Fitting a nanobody to UDP-glucose 4-epimerase

A phenylalanine at the end of a glycine-rich stretch of loop is the landmark of this site on UDP-glucose 4-epimerase from Bacteroidota. Its ring offers a broad nonpolar face, while the neighboring glycines, lacking side chains, leave their backbone accessible. The binder is a nanobody of 116 residues. All structures and binding effects described here come from computation, not measurement.

The target sequence, which may be one domain of the enzyme, is MKRVDATDKAKNLIQQLKEKHGDLMFYQAGGCCEGTQPQCFRKGEFYLRYKDVCIGTIEDIEFWVDKDLFEYWKHAHFELDVIDAIGAGGFSLEVPLGKTFKVNYRIFTQDEINLLDEVKLNT

The starting nanobody is QVQLVESGGGLVRTGGSLRLSCAASGSDSRIYIAKWYRQAPGLQREWIATIFSDGSTDYASSVEGRFTGSRENEETVYLYLNNLEPEDTAVYYCEVLLRDYLSSYWGQGTQVTVSS

Predicted starting complex, target first:
Amino acid sequence: MKRVDATDKAKNLIQQLKEKHGDLMFYQAGGCCEGTQPQCFRKGEFYLRYKDVCIGTIEDIEFWVDKDLFEYWKHAHFELDVIDAIGAGGFSLEVPLGKTFKVNYRIFTQDEINLLDEVKLNT
Amino acid sequence: QVQLVESGGGLVRTGGSLRLSCAASGSDSRIYIAKWYRQAPGLQREWIATIFSDGSTDYASSVEGRFTGSRENEETVYLYLNNLEPEDTAVYYCEVLLRDYLSSYWGQGTQVTVSS
């Protein structure tokens, strides 16, 4: 059972970004708000922290989350989606295209929890 | 605390050139990624260039081929504006992400005015 997947809109944007920038990575910061959104960087450009968690891949791109964020959301499915965003600042690679990535969460059923893929830790 | 200062704006004629500078100062003020934007009166702020951590660059189509971003050192980036047109008249801003990945800053902007 995959922990992260993407809508067709998100997959299409990922392909555009891969063509322009090469290999990519996603990182979702922890912290103060449930509304924290993932950011897209060139692979290796974001500095991963000790015990950050890779919850899976989308189109062969690793999706990393802060360890504390994962503790709160470890039983949720992450669906990566895209919305339009105009005039935003920030350093996610989609922002210059007038887009922003977002995550829709769904709680796994108990049967799904029993079948979850293992995560990978940054050590 | 970090301060970010843009400079190098001014009045130039159509076809002219300028070099904008974005300089960070303060403790731990090393720039990881820099972005340049501009905003003309009454318009939304427009992204125009990114200077990535490895020094590679990306540009909006409206400026590609005419503008060049570069990194001077860990605290300073430039934007070279060439073949300027009246439509390039705007306040130019830089936004920087510092090497800690948590701290980002905007400058106050520098005015560029292109006369016909």
């Amino acid at each position: 059972m995959k922990r992260v997947d993407a809508t067709d809109k998100a997959k299409n944007l990922i392909q555009q970004l891969k063509e322009k920038h090469g290999d990519l990575m996603f990182y979702q910061a922890g912290g103060c708000c449930e509304g924290t959104q993932p950011q897209c960087f060139r692979k290796g450009e974001f500095y991963l922290r000790y015990k950050d968690v890779c919850i899976g891949t989308i189109e062969d791109i690793e999706f990393w989350v802060d360890k504390d964020l994962f503790e709160y959301w470890k039983h949720a499915h992450f669906e990566l989606d895209v919305i339009d965003a105009i005039g935003a600042g920030g350093f996610s690679l989609e922002v210059p295209l007038g887009k922003t990535f977002k995550v829709n969460y769904r709680i796994f059923t108990q049967d799904e929890i029993n079948l979850l893929d293992e995560v990978k830790l940054n050590t | 605390q970090v301060q970010l200062v843009e400079s190098g704006g001014g009045l130039v004629r159509t076809g002219g050139s300028l070099r904008l500078s974005c300089a960070a100062s303060g403790s731990d003020s090393r720039i990881y990624i820099a972005k340049w934007y501009r905003q003309a009166p009454g318009l939304q702020r427009e992204w125009i260039a990114t200077i990535f951590s490895d020094g590679s660059t990306d540009y909006a189509s409206s400026v590609e081929g005419r503008f060049t971003g570069s990194r001077e050192n860990e605290e300073t980036v430039y934007l070279y504006l060439n073949n300027l047109e009246p439509e390039d008249t705007a306040v130019y801003y830089c936004e920087v992400l510092l090497r800690d990945y948590l701290s980002s800053y905007w400058g106050q902007g520098t005015q560029v005015t292109v006369s016909s």

Numbering runs sequentially along each chain, without an antibody scheme. The target's phenylalanine, F91, is surrounded by the binder's I33 and K35 in CDR1 and E95 and L97 in CDR3. CDR2 faces the target's K20, H21, R42, E45 and L93, while CDR3 also reaches its F46, Y47 and R49. Each mutant is made from, and compared with, the current lead, initially the starting design. All edits are in the binder.

The E95V mutant is predicted to bind far more weakly. In CDR3, the glutamate packs against the target's G89 and F91 and hydrogen-bonds to the backbone of G90. Valine, short and nonpolar, keeps only the F91 contact. New packing appears elsewhere, including binder I33 against target F41, but apparently cannot replace that hold on the glycine loop.

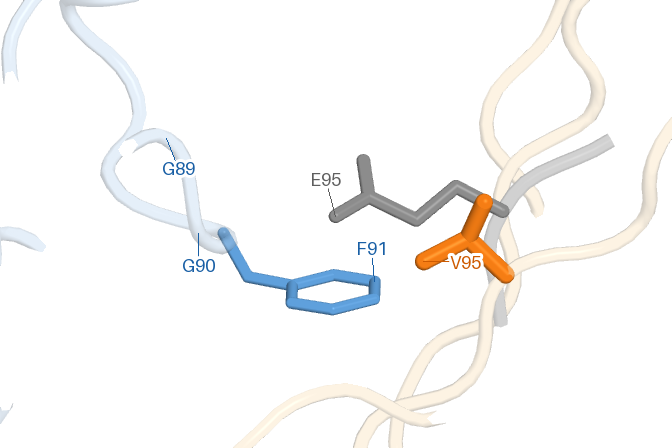
E95V beside target G89, G90 and F91, with the old side chain gray, the new one orange and target residues blue. Throughout, dashed lines are the polar contacts of just the one model drawn; only those that persist from model to model count as bonds in the text.

Pairing D54Q in CDR2 with E95N is strongly disfavored by the calculation. D54 only grazes the target's R42, whereas E95 grips the glycine loop. The mutant has no reliable modelled pose, so its contacts cannot be read. Losing E95 again is a plausible cause, although both edits remove a negative charge.

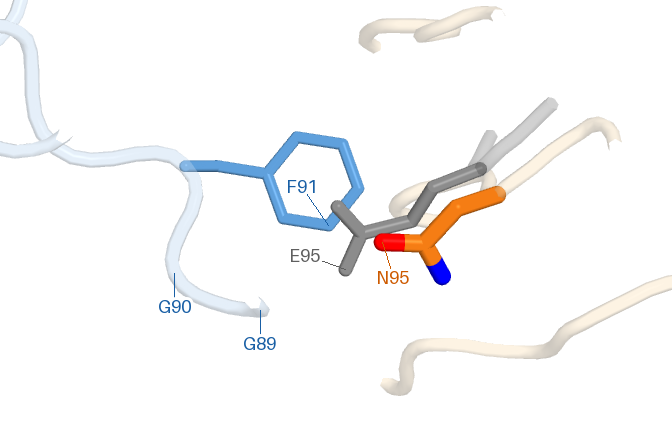
E95N with target G89, G90 and F91.

D58N comes out behind in the prediction. This CDR2 aspartate forms a salt bridge with K20 on a target helix, while asparagine merely brushes K20 and H21. The two side chains are nearly the same shape, which suggests that the charge is what counts.

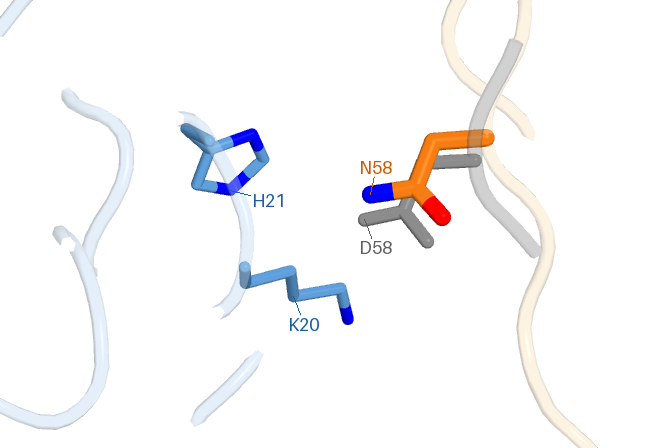
D58N next to target K20 and H21.

With F52L and D100A, the nanobody is expected to be a much weaker binder. The F52 ring in CDR2 rests on the target's H21, R42 and L93; D100 in CDR3 hardly reaches R49. No dependable pose emerges for the mutant. Loss of the broad ring is the likelier explanation, but the edits are not tested separately.

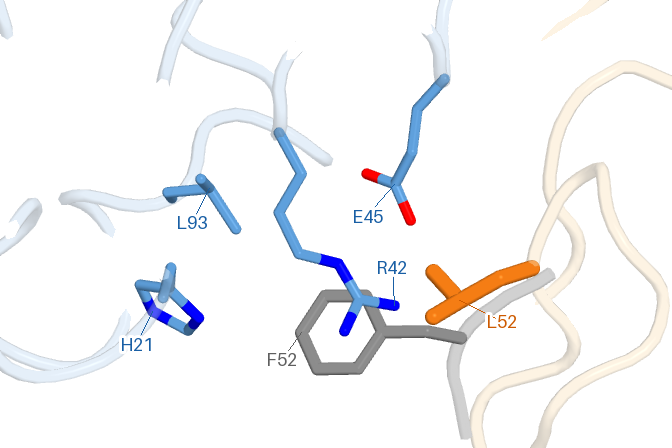
F52L among target H21, R42, E45 and L93.

The L97M mutant is predicted to bind more tightly. Leucine at this CDR3 position touches only the target's F91, whereas methionine also reaches F41 on a strand. Its longer, flexible side chain probably suits the space between the two rings. Binder E95 gains packing on target G90, and binder Y101 loses its contact with target Y47. This mutant becomes the current lead.

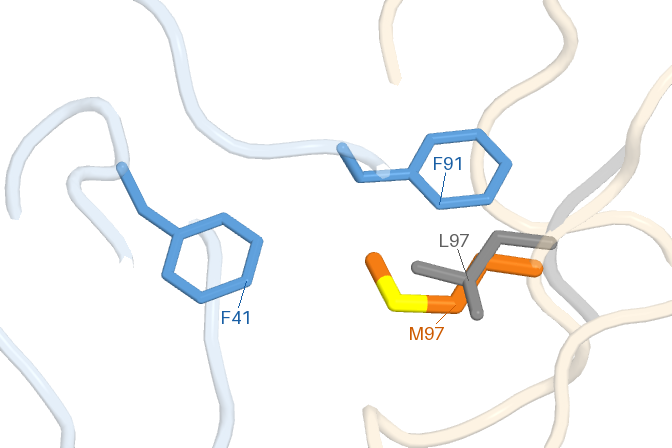
L97M with target F41 and F91.

Y101N and L102F together leave the prediction about level. Neither original CDR3 residue holds a steady contact in the current lead. N101 skims the target's R49 and F102 lies against its F46 and Y47, yet this added aromatic packing brings no net benefit. The edits are not kept.

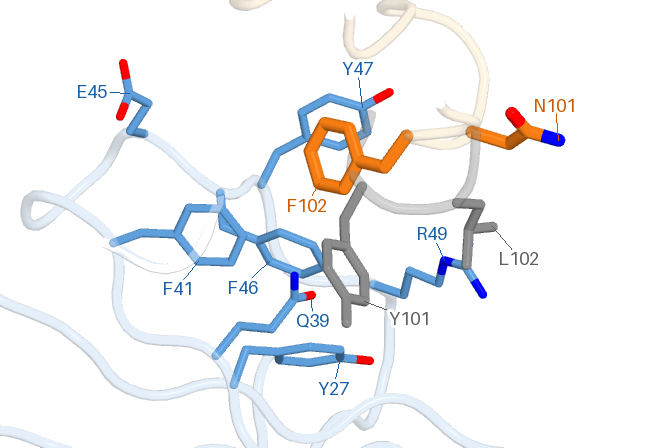
L102F and Y101N with target Y27, Q39, F41, E45, F46, Y47 and R49.

The combination of Y32N and L102N is favored by the calculation. In CDR1, N32 preserves the tyrosine's hydrogen bond to the backbone of target E45 but gives up its packing there. N102, replacing a leucine without a steady partner, packs on target F46 and Y47 and hydrogen-bonds to the Y47 backbone. Elsewhere, binder Y37 and F52 gain packing on G89 and H21, respectively, while E95 loses its packing on G90. The new backbone bond is an attractive explanation, though neither edit can be credited alone. Both join L97M in the current lead.

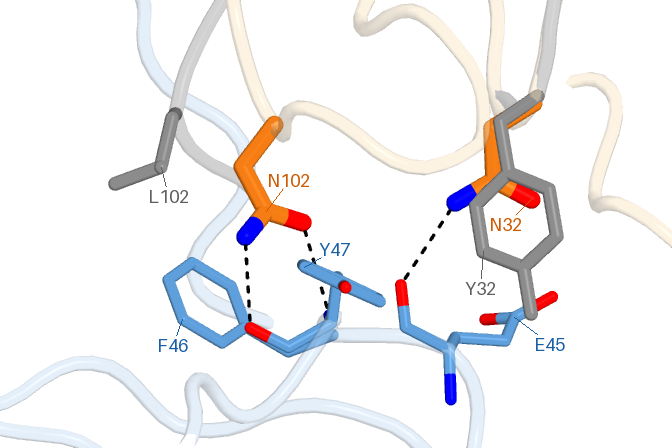
L102N and Y32N near target E45, F46 and Y47, with the old binder laid onto the new pose.

T57V makes no appreciable difference to predicted binding. It exchanges a hydroxyl for a methyl group in CDR2, where neither residue consistently touches the target. The current lead keeps threonine.

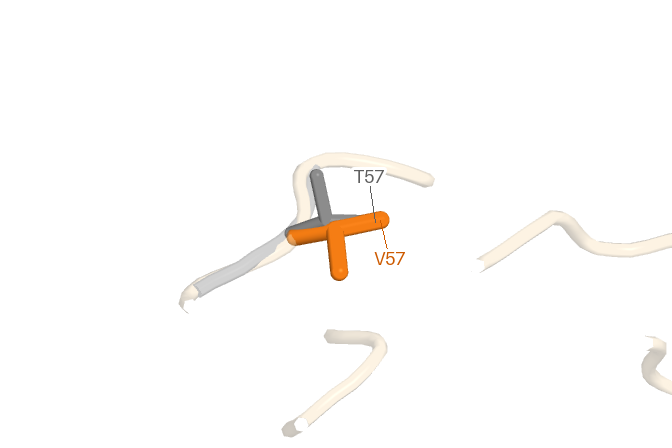
T57V, with no target residue close enough to be drawn.

The S103A mutant comes out roughly even in the prediction. Neither serine nor alanine at this CDR3 position has a stable target partner. The framework residue Y37 picks up packing on target A88 without evident benefit, and the edit is dropped.

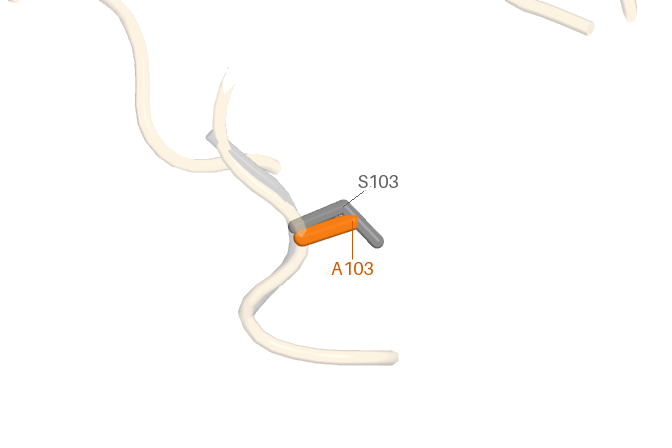
S103A, with no target residue near enough to show.

For S104V, the calculation shows no clear preference. Both side chains pack against the target's F91 from CDR3. Valine is more hydrophobic, but binder E95 and W106 lose their packing on target G89, perhaps offsetting any gain. Serine stays.

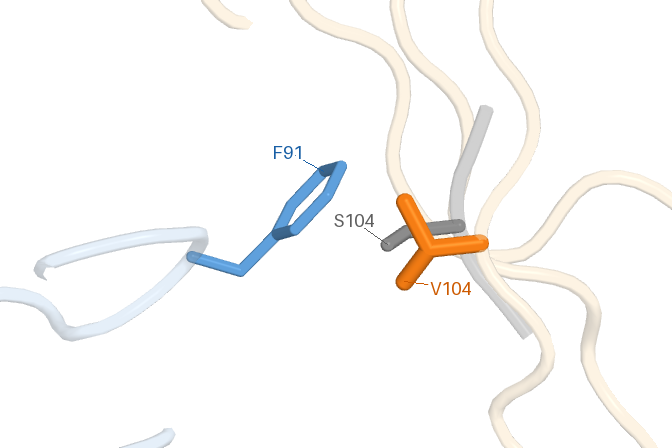
S104V beside target F91.

Y101E is expected to bind about as well as the current lead. Position 101 now hydrogen-bonds to the target's R49 through its own backbone, which glutamate does just as tyrosine does. The added negative charge forms no salt bridge with that arginine, and the edit is set aside.

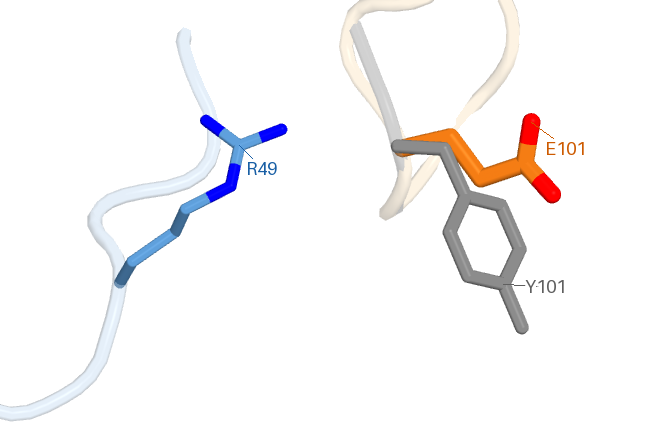
Y101E near target R49.

D100E also leaves predicted binding essentially unchanged. Aspartate makes only a glancing contact with target Y47, and the longer glutamate finds no lasting partner. The position appears peripheral, and aspartate is retained.

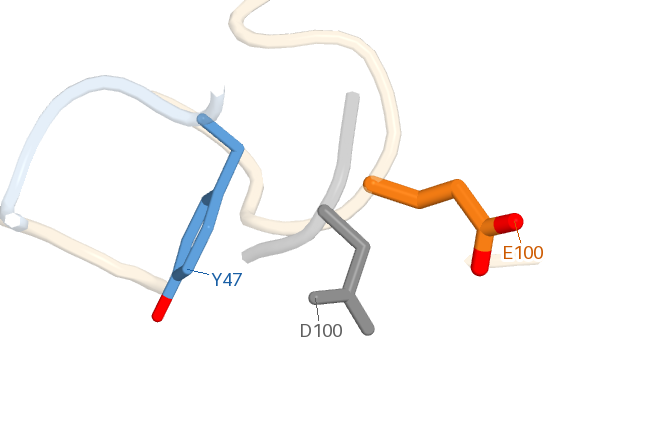
D100E near target Y47.

The mutant carrying K35R and E95L is predicted to bind more weakly. K35 hydrogen-bonds to the target's G90 backbone and packs on F91. Arginine extends the bonding to the F91 and S92 backbone and also touches P96, while binder Y37 gains a bond to G90. Leucine packs on G90 and F91 but cannot make the glutamate's hydrogen bond. The richer network may simply fail to repay the loss of E95; the effect of arginine alone is unknown.

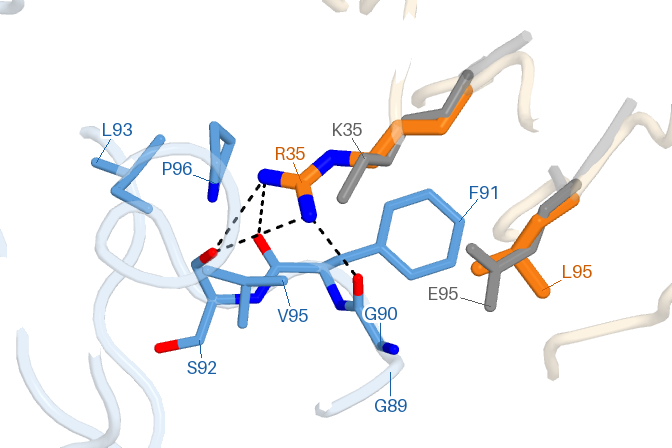
K35R and E95L with target G89, G90, F91, S92, L93, V95 and P96.

I33F with D100P is disfavored by the calculation. Phenylalanine keeps the isoleucine's contacts with target E45 and F91 and adds F41, while proline packs on the Y47 that aspartate only skims. Despite further gains nearby, binder E95 loses its packing on G89 and S104 loses F91. The larger ring may crowd the region around F91, or proline may constrain CDR3 unhelpfully.

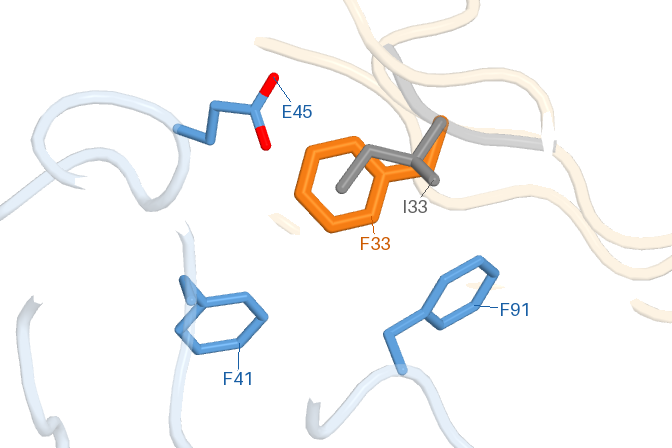
I33F among target F41, E45 and F91.

F52V together with D100G comes out far behind in the prediction, and no trustworthy pose is found. Valine is much smaller than the ring that spans target H21, R42 and L93, while glycine may loosen CDR3 where aspartate just grazes Y47. As with F52L, suspicion falls mainly on position 52, but again an edit at 100 accompanies it.

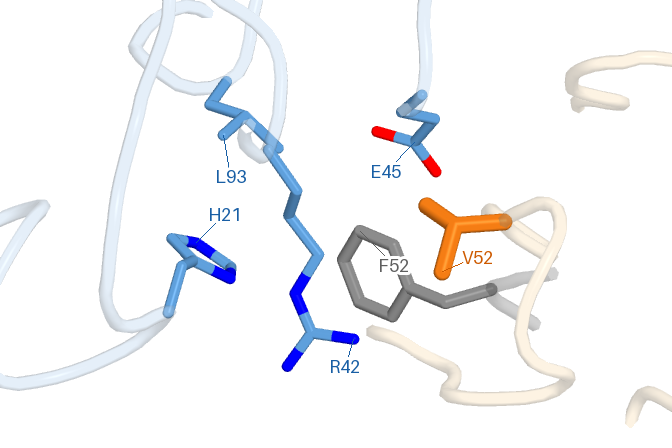
F52V with target H21, R42, E45 and L93.

The Y101W mutant is expected to be neither a stronger nor a weaker binder. The backbone hydrogen bond to target R49 gives way to a faint touch, at no clear cost. With glutamate also tolerated, the position seems to contribute little. Tyrosine remains.

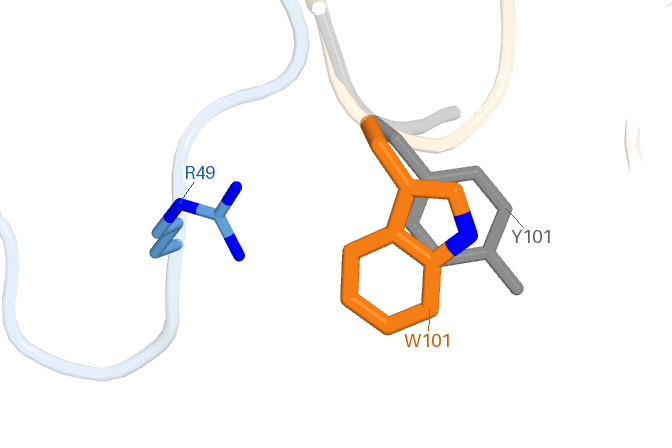
Y101W near target R49.

I33R is predicted to bind much more weakly. Arginine still packs on target E45 and F91, and it adds a hydrogen bond to the E45 backbone. However, binder N32 loses its own bond to that backbone, and M97 loses target F41. A long, charged side chain probably disturbs neighbors that the compact isoleucine accommodates.

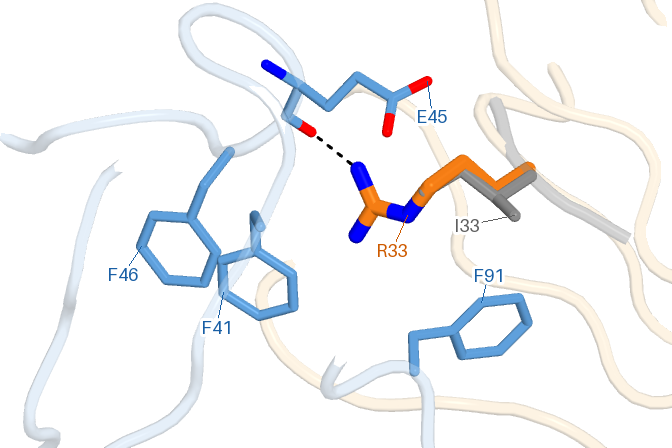
I33R among target F41, E45, F46 and F91.

E95Y combined with N102W is expected to give a weaker binder. Tyrosine packs on target G90 and F91 without the glutamate's hydrogen bond. Tryptophan lies against R49, abandoning the asparagine's packing on F46 and Y47 and its backbone bond. Binder Y37 and W106 also lose G89, although new packing forms on target F41, Y47 and Y27. Either lost hydrogen bond could contribute, and the current lead stands.

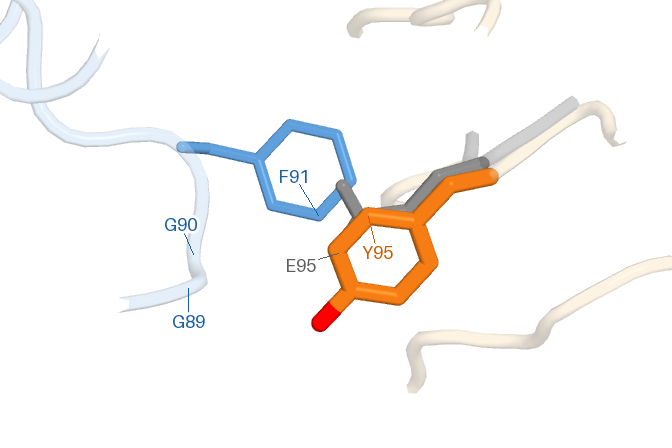
E95Y beside target G89, G90 and F91.

The best design overall carries Y32N, L97M and L102N. It is predicted to bind far more tightly than the starting nanobody, and its interface is modelled with confidence.

Its sequence is QVQLVESGGGLVRTGGSLRLSCAASGSDSRINIAKWYRQAPGLQREWIATIFSDGSTDYASSVEGRFTGSRENEETVYLYLNNLEPEDTAVYYCEVMLRDYNSSYWGQGTQVTVSS

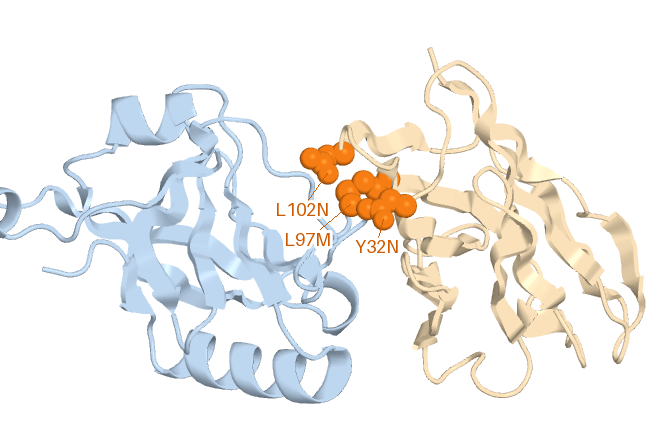
The whole final complex, with the target pale blue, the binder pale orange and side chains that differ from the start as orange spheres.

The predictions favor a binder that surrounds the target's F91 while hydrogen-bonding to the loop backbone beside it. Glutamate at binder position 95, alongside K35, supplies that bonding to G90, and every mutant lacking E95 falls behind. Compact, nonpolar isoleucine suits position 33, and flexible methionine at 97 spans target F41 and F91. Asparagines at 32 and 102, favored as a pair, bond to the backbone of target E45 and Y47.

In CDR2, the calculation favors a negative charge at 58 opposite target K20 and, less certainly, an aromatic ring at 52 against H21, R42 and L93. Binder S53 bonds to target E45, and D54 and S56 engage R42, though their separate contributions are untested. Positions 57, 100, 101, 103 and 104 tolerate the single edits tried without predicted gain. The changes to avoid are replacing E95, neutralizing D58, putting arginine at 33 and, probably, enlarging I33 or shrinking F52. On this target, extra packing is not expected to make up for a lost hold on the glycine loop.